# Substitutions in a minibinder against a DUF306 domain-containing protein

The target was a DUF306 domain-containing protein from Alphaproteobacteria.

Target sequence: MRAFLIAAAAMATCITSASAQSRDAFEGTWAFQTSSYGTEQVGAIMSGAAVISRARGGRYTIRLISNERLVNRETGESAFLTARQACTGENSDGQFTISCQMAEPLEGYEADNFVLQQGETDQLVGVLSSNTSSQVTFSRLR

Starting binder sequence: EELYRFFEEMLREYREYFPEDYEMLLRYLEYVFSRNFSPEEREFVEEFFSHFFSEFGFSPEEFARRFR

Here is the predicted structure of the unmutated complex.
């Protein structure tokens, strides 16, 4: 009897503690990578890292560093674009929208935007919504 | 591995040039080196960090000398 009550209380306490004091679903340090995107002539994959910090009212501030590898699909030649971006995030009904601006200008580079939702534990999934939509996965680092 | 430790040392040595980004970049480095990489992925990671450090004035020649 006591063991079952302790287990039940522990589960209830765990649920309450997780809801009240567990980490925010979006806050943290994340690695991300997109699926392949681009045109018939130029392929692209983006990866990088972001720190998402809780602000107020379901809003977040984000520092993001991305590296986009562009590959000429015909020749196999590649180039890299490293971008440091300052972003804002907003949780609206489980949809997490990231809107970025260039922290340092990079000629010809448009800042990236993401629309995400919770996936598996410690995972955000969604799309990179710049020029061409591409699937993206964020994996929490800690 | 030696490449991981090289980049880790570079991040630590030059962290004062990117103090707000240091923790994030270190965690990212640990993440990417914990994966089993294809040759293309290894090239991508190496080029990522080489380009990042070049923003702070580090030349490829200095990078190569330190690693040799």
């Amino acid at each position: 009897m006591r063991a079952f009550l302790i287990a039940a209380a522990a589960m209830a306490t765990c649920i309450t503690s997780a809801s009240a004091q567990s980490r925010d679903a979006f806050e943290g340090t994340w690695a991300f990578q997109t699926s392949s995107y681009g045109t018939e002539q130029v392929g692209a994959i983006m990866s990088g890292a972001a720190v998402i910090s809780r602000a107020r009212g379901g809003r977040y501030t984000i520092r993001l560093i991305s590296n986009e590898r562009l590959v000429n699909r015909e020749t196999g030649e590649s180039a890299f674009l490293t971008a440091r971006q300052a972003c804002t995030g907003e949780n609206s009904d489980g949809q997490f929208t990231i809107s970025c601006q260039m922290a340092e200008p990079l000629e010809g580079y448009e800042a990236d935007n993401f629309v995400l939702q919770q996936g598996e534990t410690d995972q955000l999934v969604g799309v990179l919504s710049s020029n061409t939509s591409s699937q993206v996965t964020f994996s929490r680092l800690r | 591995e030696e490449l991981y430790r090289f980049f880790e040392e570079m991040l630590r040595e030059y962290r004062e040039y990117f103090p707000e980004d240091y923790e994030m970049l270190l965690r990212y480095l640990e993440y990417v080196f914990s994966r089993n990489f294809s040759p293309e992925e290894r090239e991508f990671v190496e080029e990522f960090f080489s380009h990042f450090f070049s923003e702070f004035g580090f030349s490829p020649e200095e990078f190569a000398r330190r690693f040799r």

All structures and binding outcomes described here were predicted by computation, and none was measured.

## Glu47 to Phe

Glu47, in the binder's third helix, lay against the target's Phe80. The predicted outcome of substituting Phe was a loss of binding, and the starting sequence remained the working design. The variant could not be placed confidently on the target, suggesting that a ring was a poor substitute for the acid, even beside an aromatic neighbour.

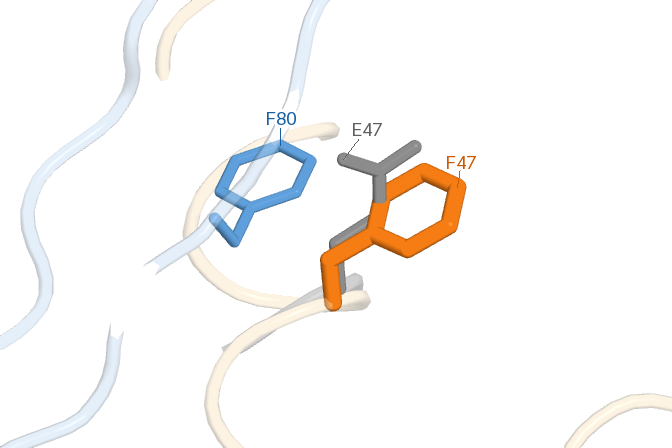
Glu47 to Phe beside the target's Phe80, with the old side chain gray, the new one orange and target residues blue. The close-ups each come from a single predicted structure, whose polar contacts are dashed; the discussion ignores those that don't recur across predictions.

## Glu55 to Ser

Further along that helix, Glu55 only grazed the target's Thr82 and Arg84. For the Ser variant, the computed strength of binding grew, and it became the working design. Ser55 held no steady contact with the target, so the contacts did not explain the gain.

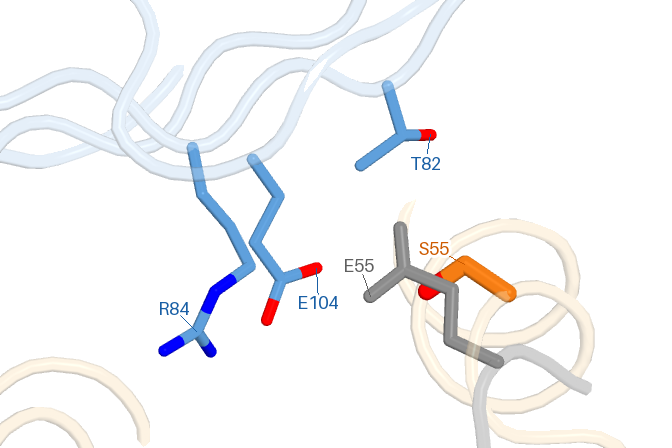
Glu55 to Ser with the target's Thr82, Arg84 and Glu104.

## Phe48 to Trp

Phe48, also in the third helix, rested on the target's Gly48, Ile65 and Asn67. With Trp here the model indicated improved binding, and the substitution was carried forward.

Trp48 packed against the target's Gly48 and Asn67 and formed hydrogen bonds with Ser47, including its backbone, and a backbone hydrogen bond with Asn67. The binder's Ser55 now reached the target's Thr82, while its Phe44 eased away from Ser47. The indole probably helped by combining a broad face with a hydrogen-bond donor that Phe lacks.

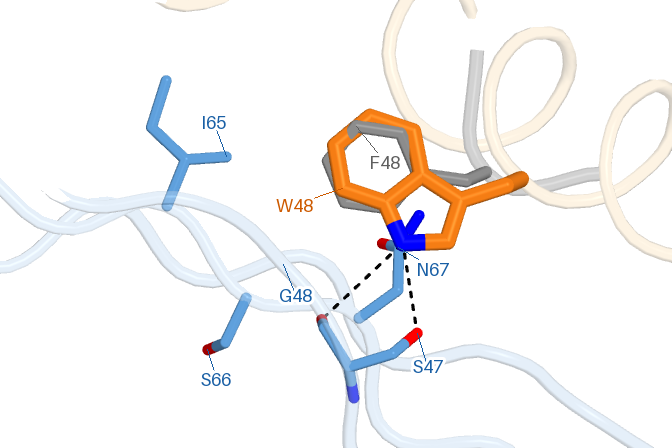
Phe48 to Trp with the target's Ser47, Gly48, Ile65, Ser66 and Asn67.

## Glu20 to Gln, Tyr31 to Ser and Phe44 to Leu

In the binder's second helix, Glu20 touched the target's Arg63, and Tyr31 covered Ala31 and Leu141; in the third, Phe44 brushed Ser47. The predicted outcome was a large loss of binding, and the variant was discarded. No reliable pose emerged. Removing a charge and two rings together left the cause unresolved.

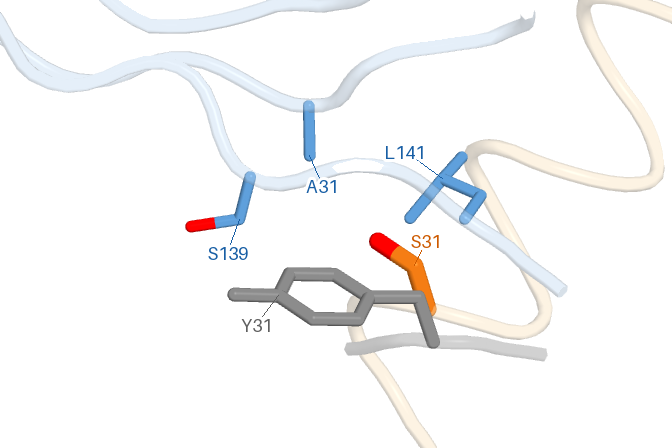
Tyr31 to Ser, overlaid on the earlier pose, with the target's Ala31, Ser139 and Leu141.

## Arg27 to Pro

Arg27, in the second helix, hydrogen-bonded to the target's Thr29 and lay against it and Arg142. For the Pro variant, modelled binding weakened, so Arg stayed. Pro27 touched the target's Leu141 and Arg142. The binder's Phe44 gained contact with Ser47 and Phe80, but its Met24 left Thr29. Proline, lacking a backbone NH, may have distorted the helix.

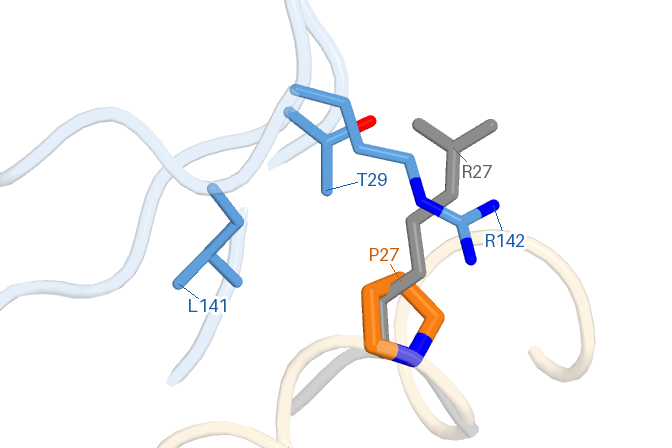
Arg27 to Pro with the target's Thr29, Leu141 and Arg142.

## Tyr17 to Arg, Met24 to Leu and Phe44 to Leu

Tyr17, in the first helix, scarcely reached the target's Arg84, as Phe44 did Ser47, whereas Met24, in the second, spanned Thr29, Ala49, Ala50, Val51 and Ile65. The model indicated severely impaired binding, and nothing was kept. The variant had no dependable placement. Branched Leu may have fitted less well than flexible Met, although that substitution was not isolated.

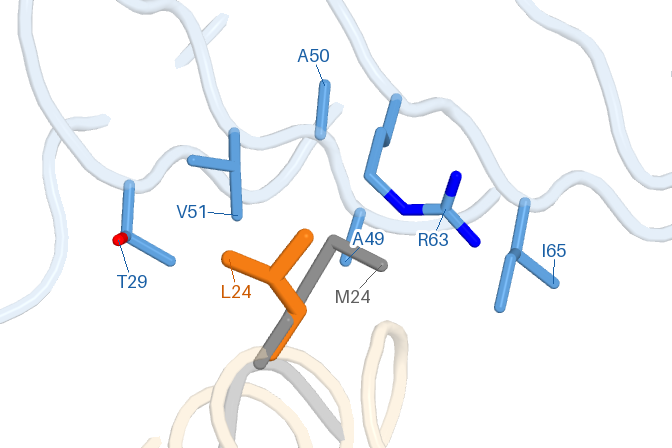
Met24 to Leu, overlaid on the earlier pose, with the target's Thr29, Ala49, Ala50, Val51, Arg63 and Ile65.

## Met24 to Trp, Arg27 to Thr and Tyr28 to Asn

These second-helix residues covered adjoining target patches: Met24 from Thr29 to Ile65, Arg27 at Thr29 and Arg142, and Tyr28 over Ala31, Gly48 and Ala49. The predicted outcome was a steep loss of binding, and the variant was dropped. The binder shifted pose, with Trp24 on the target's Arg142, Asn28 on Leu141 and Thr27 without a steady partner. The reshaped helix face probably no longer matched its largely nonpolar site.

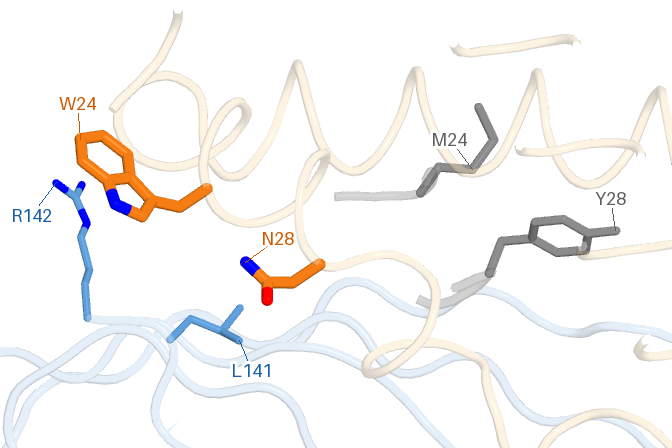
Met24 to Trp and Tyr28 to Asn, with the old binder overlaid on the new pose, beside the target's Leu141 and Arg142.

## Leu25 to Trp and Glu47 to Leu

Leu25, in the second helix, met the target's Ile65, while Glu47 lay on Phe80 and by now formed a salt bridge with Arg69. For this variant, computed binding fell sharply, leaving the working design unchanged. Its position on the target was uncertain. Crowding by Trp, loss of the acid or both could have been responsible.

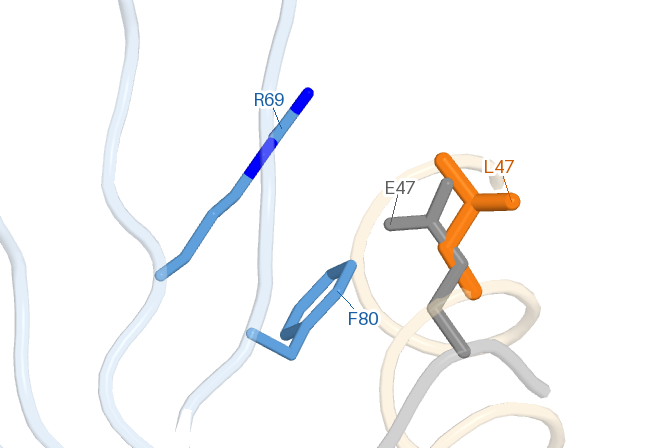
Glu47 to Leu with the target's Arg69 and Phe80.

## Trp48 to Ser

Trp48 hydrogen-bonded to the target's Ser47 and Asn67 and packed over Gly48 and Asn67. With Ser, the model indicated greatly impaired binding, so Trp was retained.

Ser48 touched only the target's Asn67. The binder's Tyr28 gained a hydrogen bond to Ser47 and its Phe44 reached Phe80, but its Glu47, Phe52 and Ser55 lost Arg69, Ile65 and Thr82, respectively. The large ring thus appeared to seat the whole third helix.

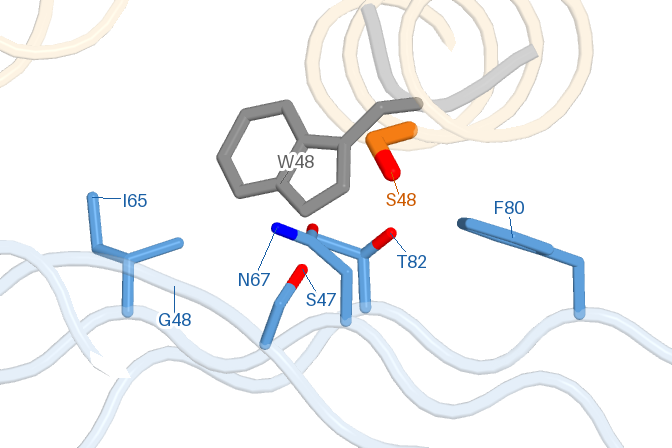
Trp48 to Ser with the target's Ser47, Gly48, Ile65, Asn67, Phe80 and Thr82.

## Met24 to Asn, Leu25 to Ile and Tyr28 to Leu

Met24 and Leu25 shared the target's Ile65, and Met24 and Tyr28 together covered its stretch from Gly48 to Val51. The predicted outcome was a major loss of binding, and the variant was set aside. No convincing complex was obtained. A polar amide and the loss of a ring plausibly left this nonpolar surface poorly covered.

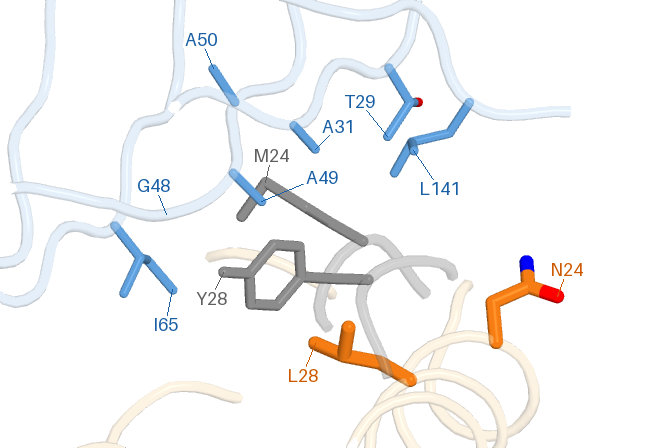
Met24 to Asn and Tyr28 to Leu, overlaid on the earlier pose, with the target's Thr29, Ala31, Gly48, Ala49, Ala50, Ile65 and Leu141.

## Glu20 to Gln, Tyr28 to His and Glu47 to Met

Glu20 adjoined the target's Arg63, Tyr28 covered Ala31, Gly48 and Ala49, and Glu47 engaged Arg69 and Phe80. For this variant, modelled binding shrank greatly, and none of the substitutions was adopted. In a different pose, Gln20 grazed the target's Arg142, His28 met Ala31 and Leu141, and Met47 had no lasting contact. Removing two acids that faced arginines may have contributed, as may the smaller ring.

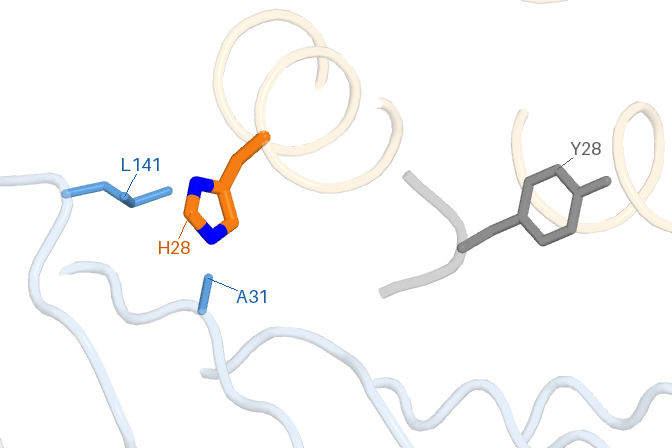
Tyr28 to His, with the old binder overlaid on the new pose, beside the target's Ala31 and Leu141.

## Tyr28 to Trp, Phe52 to Leu and Phe56 to Trp

Tyr28 lay over the target's Ala31, Gly48 and Ala49, while the third-helix residues Phe52 and Phe56 met Ile65 and Arg84, respectively. The model indicated markedly impaired binding, and the variant was rejected. Its pose was unresolved. All three residues remained hydrophobic, which suggested that shape mattered too.

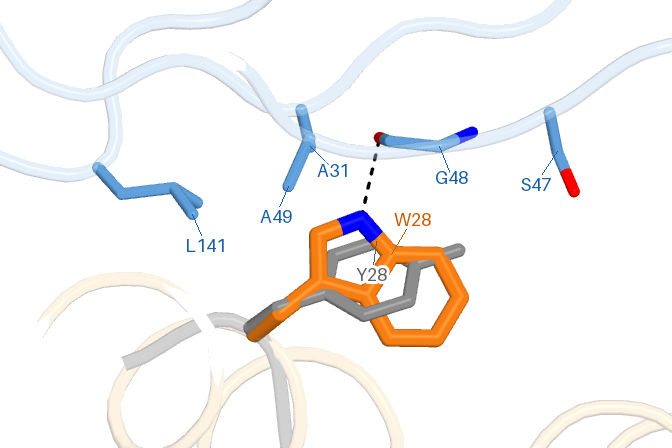
Tyr28 to Trp with the target's Ala31, Ser47, Gly48, Ala49 and Leu141.

## Arg27 to Ala and Phe44 to Tyr

Arg27 contacted the target's Thr29 and Arg142, and Phe44 only skimmed Ser47. The predicted outcome was a gain in binding, and both substitutions entered the working design.

Ala27 touched the target's Leu141 and Arg142, while Tyr44 hydrogen-bonded to Ser47 and packed against Arg69 and Phe80. The binder's Glu30 also gained a salt bridge with Arg142, and its Trp48 reached Ile65. The added hydroxyl may have secured the ring, and Ala may have relieved repulsion between arginines while preserving the helix; neither was tested alone.

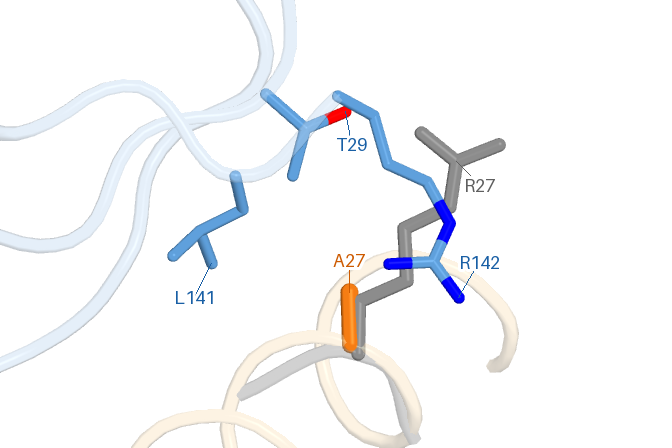
Arg27 to Ala with the target's Thr29, Leu141 and Arg142.

## Glu47 to Asp

Glu47 still paired with the target's Arg69 and rested on Phe80. For the Asp variant, the computed strength of binding stayed about the same, and Glu was kept. Asp47 retained Phe80 but lacked the salt bridge, implying that a nearby negative charge might suffice without direct pairing.

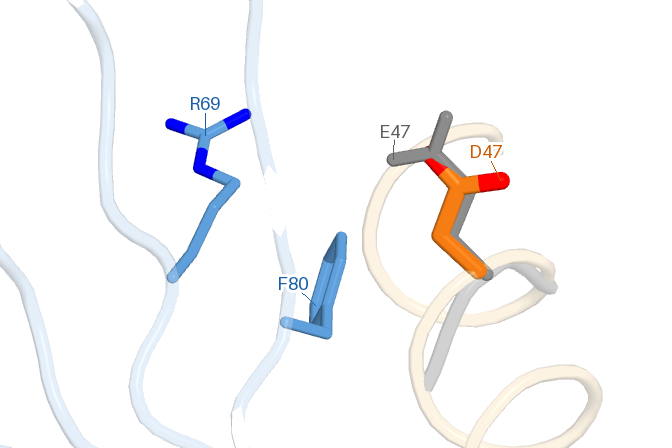
Glu47 to Asp with the target's Arg69 and Phe80.

## Glu20 to Gln, Trp48 to Asn and Phe56 to Tyr

Glu20 touched the target's Arg63, Trp48 engaged Ser47, Gly48, Ile65 and Asn67, and Phe56 lay on Arg84. The model indicated heavily impaired binding, and the working design stood. No trustworthy pose was found. Given the earlier Ser48 variant, losing the indole was the likeliest cause.

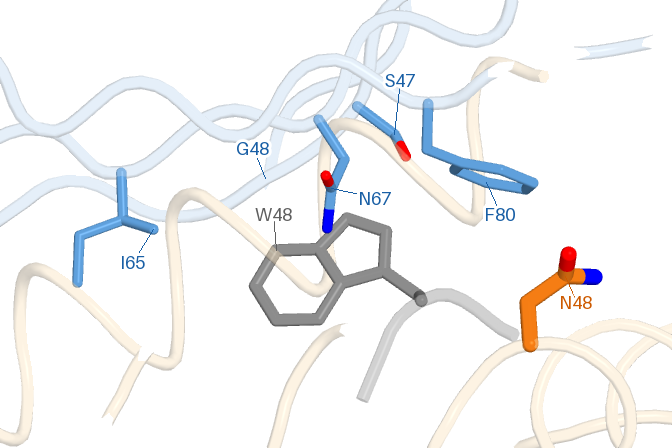
Trp48 to Asn, overlaid on the earlier pose, with the target's Ser47, Gly48, Ile65, Asn67 and Phe80.

## Asp21 to Ala

Asp21, in the second helix, formed a salt bridge with the target's Arg63 and packed against Ile65. The predicted outcome of substituting Ala was a large loss of binding, so Asp remained. Ala21 hardly reached Ile65, and the binder's Trp48 lost it too. The charge pair probably anchored this part of the interface.

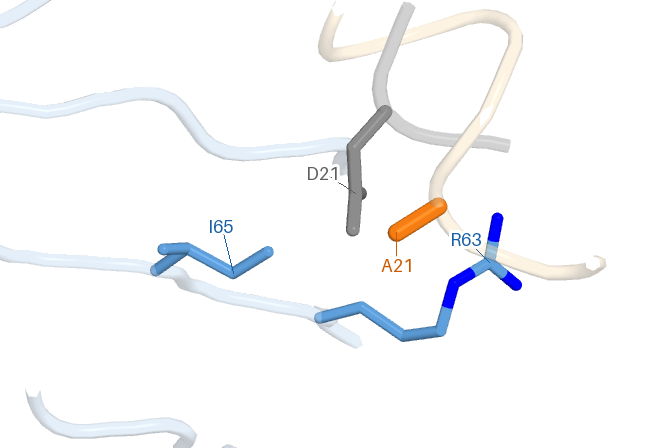
Asp21 to Ala with the target's Arg63 and Ile65.

## Glu1 to Asp, Glu30 to Asp and Phe56 to Tyr

The binder's terminal Glu1 had no steady target contact, Glu30 in the second helix paired with the target's Arg142, and Phe56 rested on Arg84. For this variant, modelled binding strengthened, and it became the working design.

Neither Asp held a steady contact, and Tyr56 stayed on Arg84. The binder's Glu23 gained a backbone hydrogen bond with the target's Arg142, which Ala27 no longer touched. These exchanges did not clearly explain the gain.

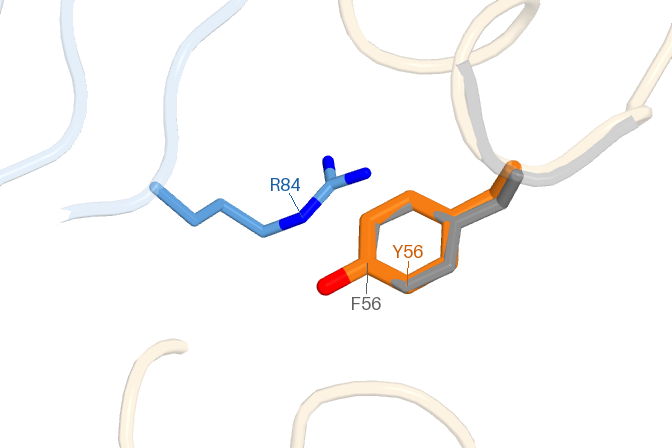
Phe56 to Tyr with the target's Arg84.

## Glu47 to Trp

Glu47 retained its salt bridge with the target's Arg69 and its contact with Phe80. With Trp, the model indicated impaired binding, and the substitution was not kept. Trp47 lay against Arg69 alone, and the binder's Glu23 lost its bond to Arg142. As with Phe, a ring seemed less suitable here than an acid.

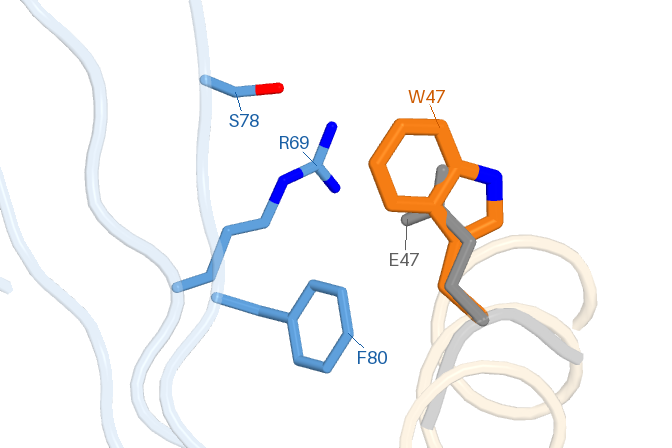
Glu47 to Trp with the target's Arg69, Ser78 and Phe80.

## Ser34 to Phe and Tyr56 to Glu

Ser34, in the second helix, had no steady target partner, while Tyr56 lay against the target's Arg84. The predicted outcome was a severe loss of binding, and the variant was discarded. The pose changed, and neither new residue held the target. Arg84 may have been better served by a ring than by an opposite charge, although Phe34 could also have been responsible.

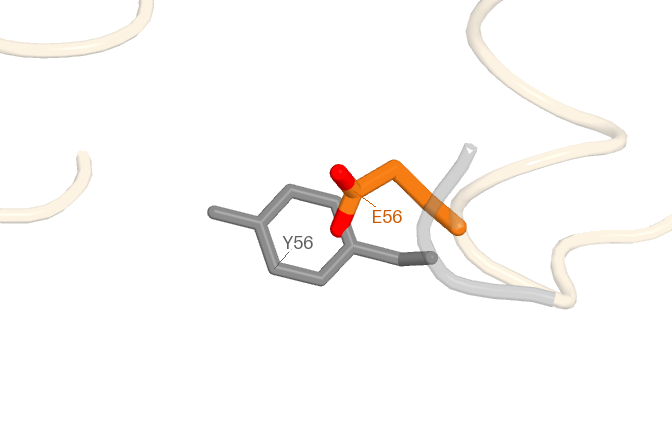
Tyr56 to Glu, with the old binder overlaid on the new pose.

## What the predictions favored

The best design combined Glu1 to Asp, Arg27 to Ala, Glu30 to Asp, Phe44 to Tyr, Phe48 to Trp, Glu55 to Ser and Phe56 to Tyr. Its interface was modelled confidently, and its predicted binding far exceeded that of the start.

Final binder sequence: DELYRFFEEMLREYREYFPEDYEMLLAYLDYVFSRNFSPEEREYVEEWFSHFFSSYGFSPEEFARRFR

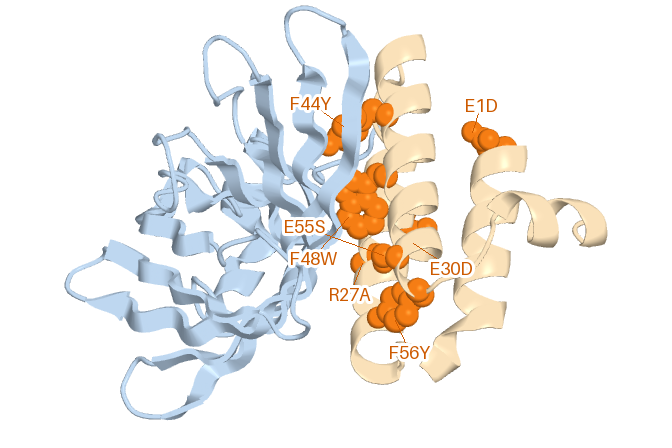
The final complex, with the target pale blue, the binder pale orange and side chains differing from the start as orange spheres.

The predictions favored two helices laid across the target's strands. Single substitutions most clearly supported Trp at binder position 48, packing and hydrogen-bonding around the target's Ser47 and Asn67, and Asp at 21, paired with Arg63. Binder position 47 suited either acid, near the target's Arg69, and Ser was preferred to Glu at 55, where it finally packed on Thr82 and hydrogen-bonded to Arg84.

Combined substitutions gave less direct support for the binder's Met24, Leu25, Tyr28 and Tyr31 over the target's largely nonpolar patch, for helix-compatible Ala27, and for Tyr44 and Tyr56 against the target's Arg69 and Arg84. The predictions argued against shrinking Trp48, removing the acid at 21, placing rings at 47 or proline at 27, and reshaping several packing residues at once.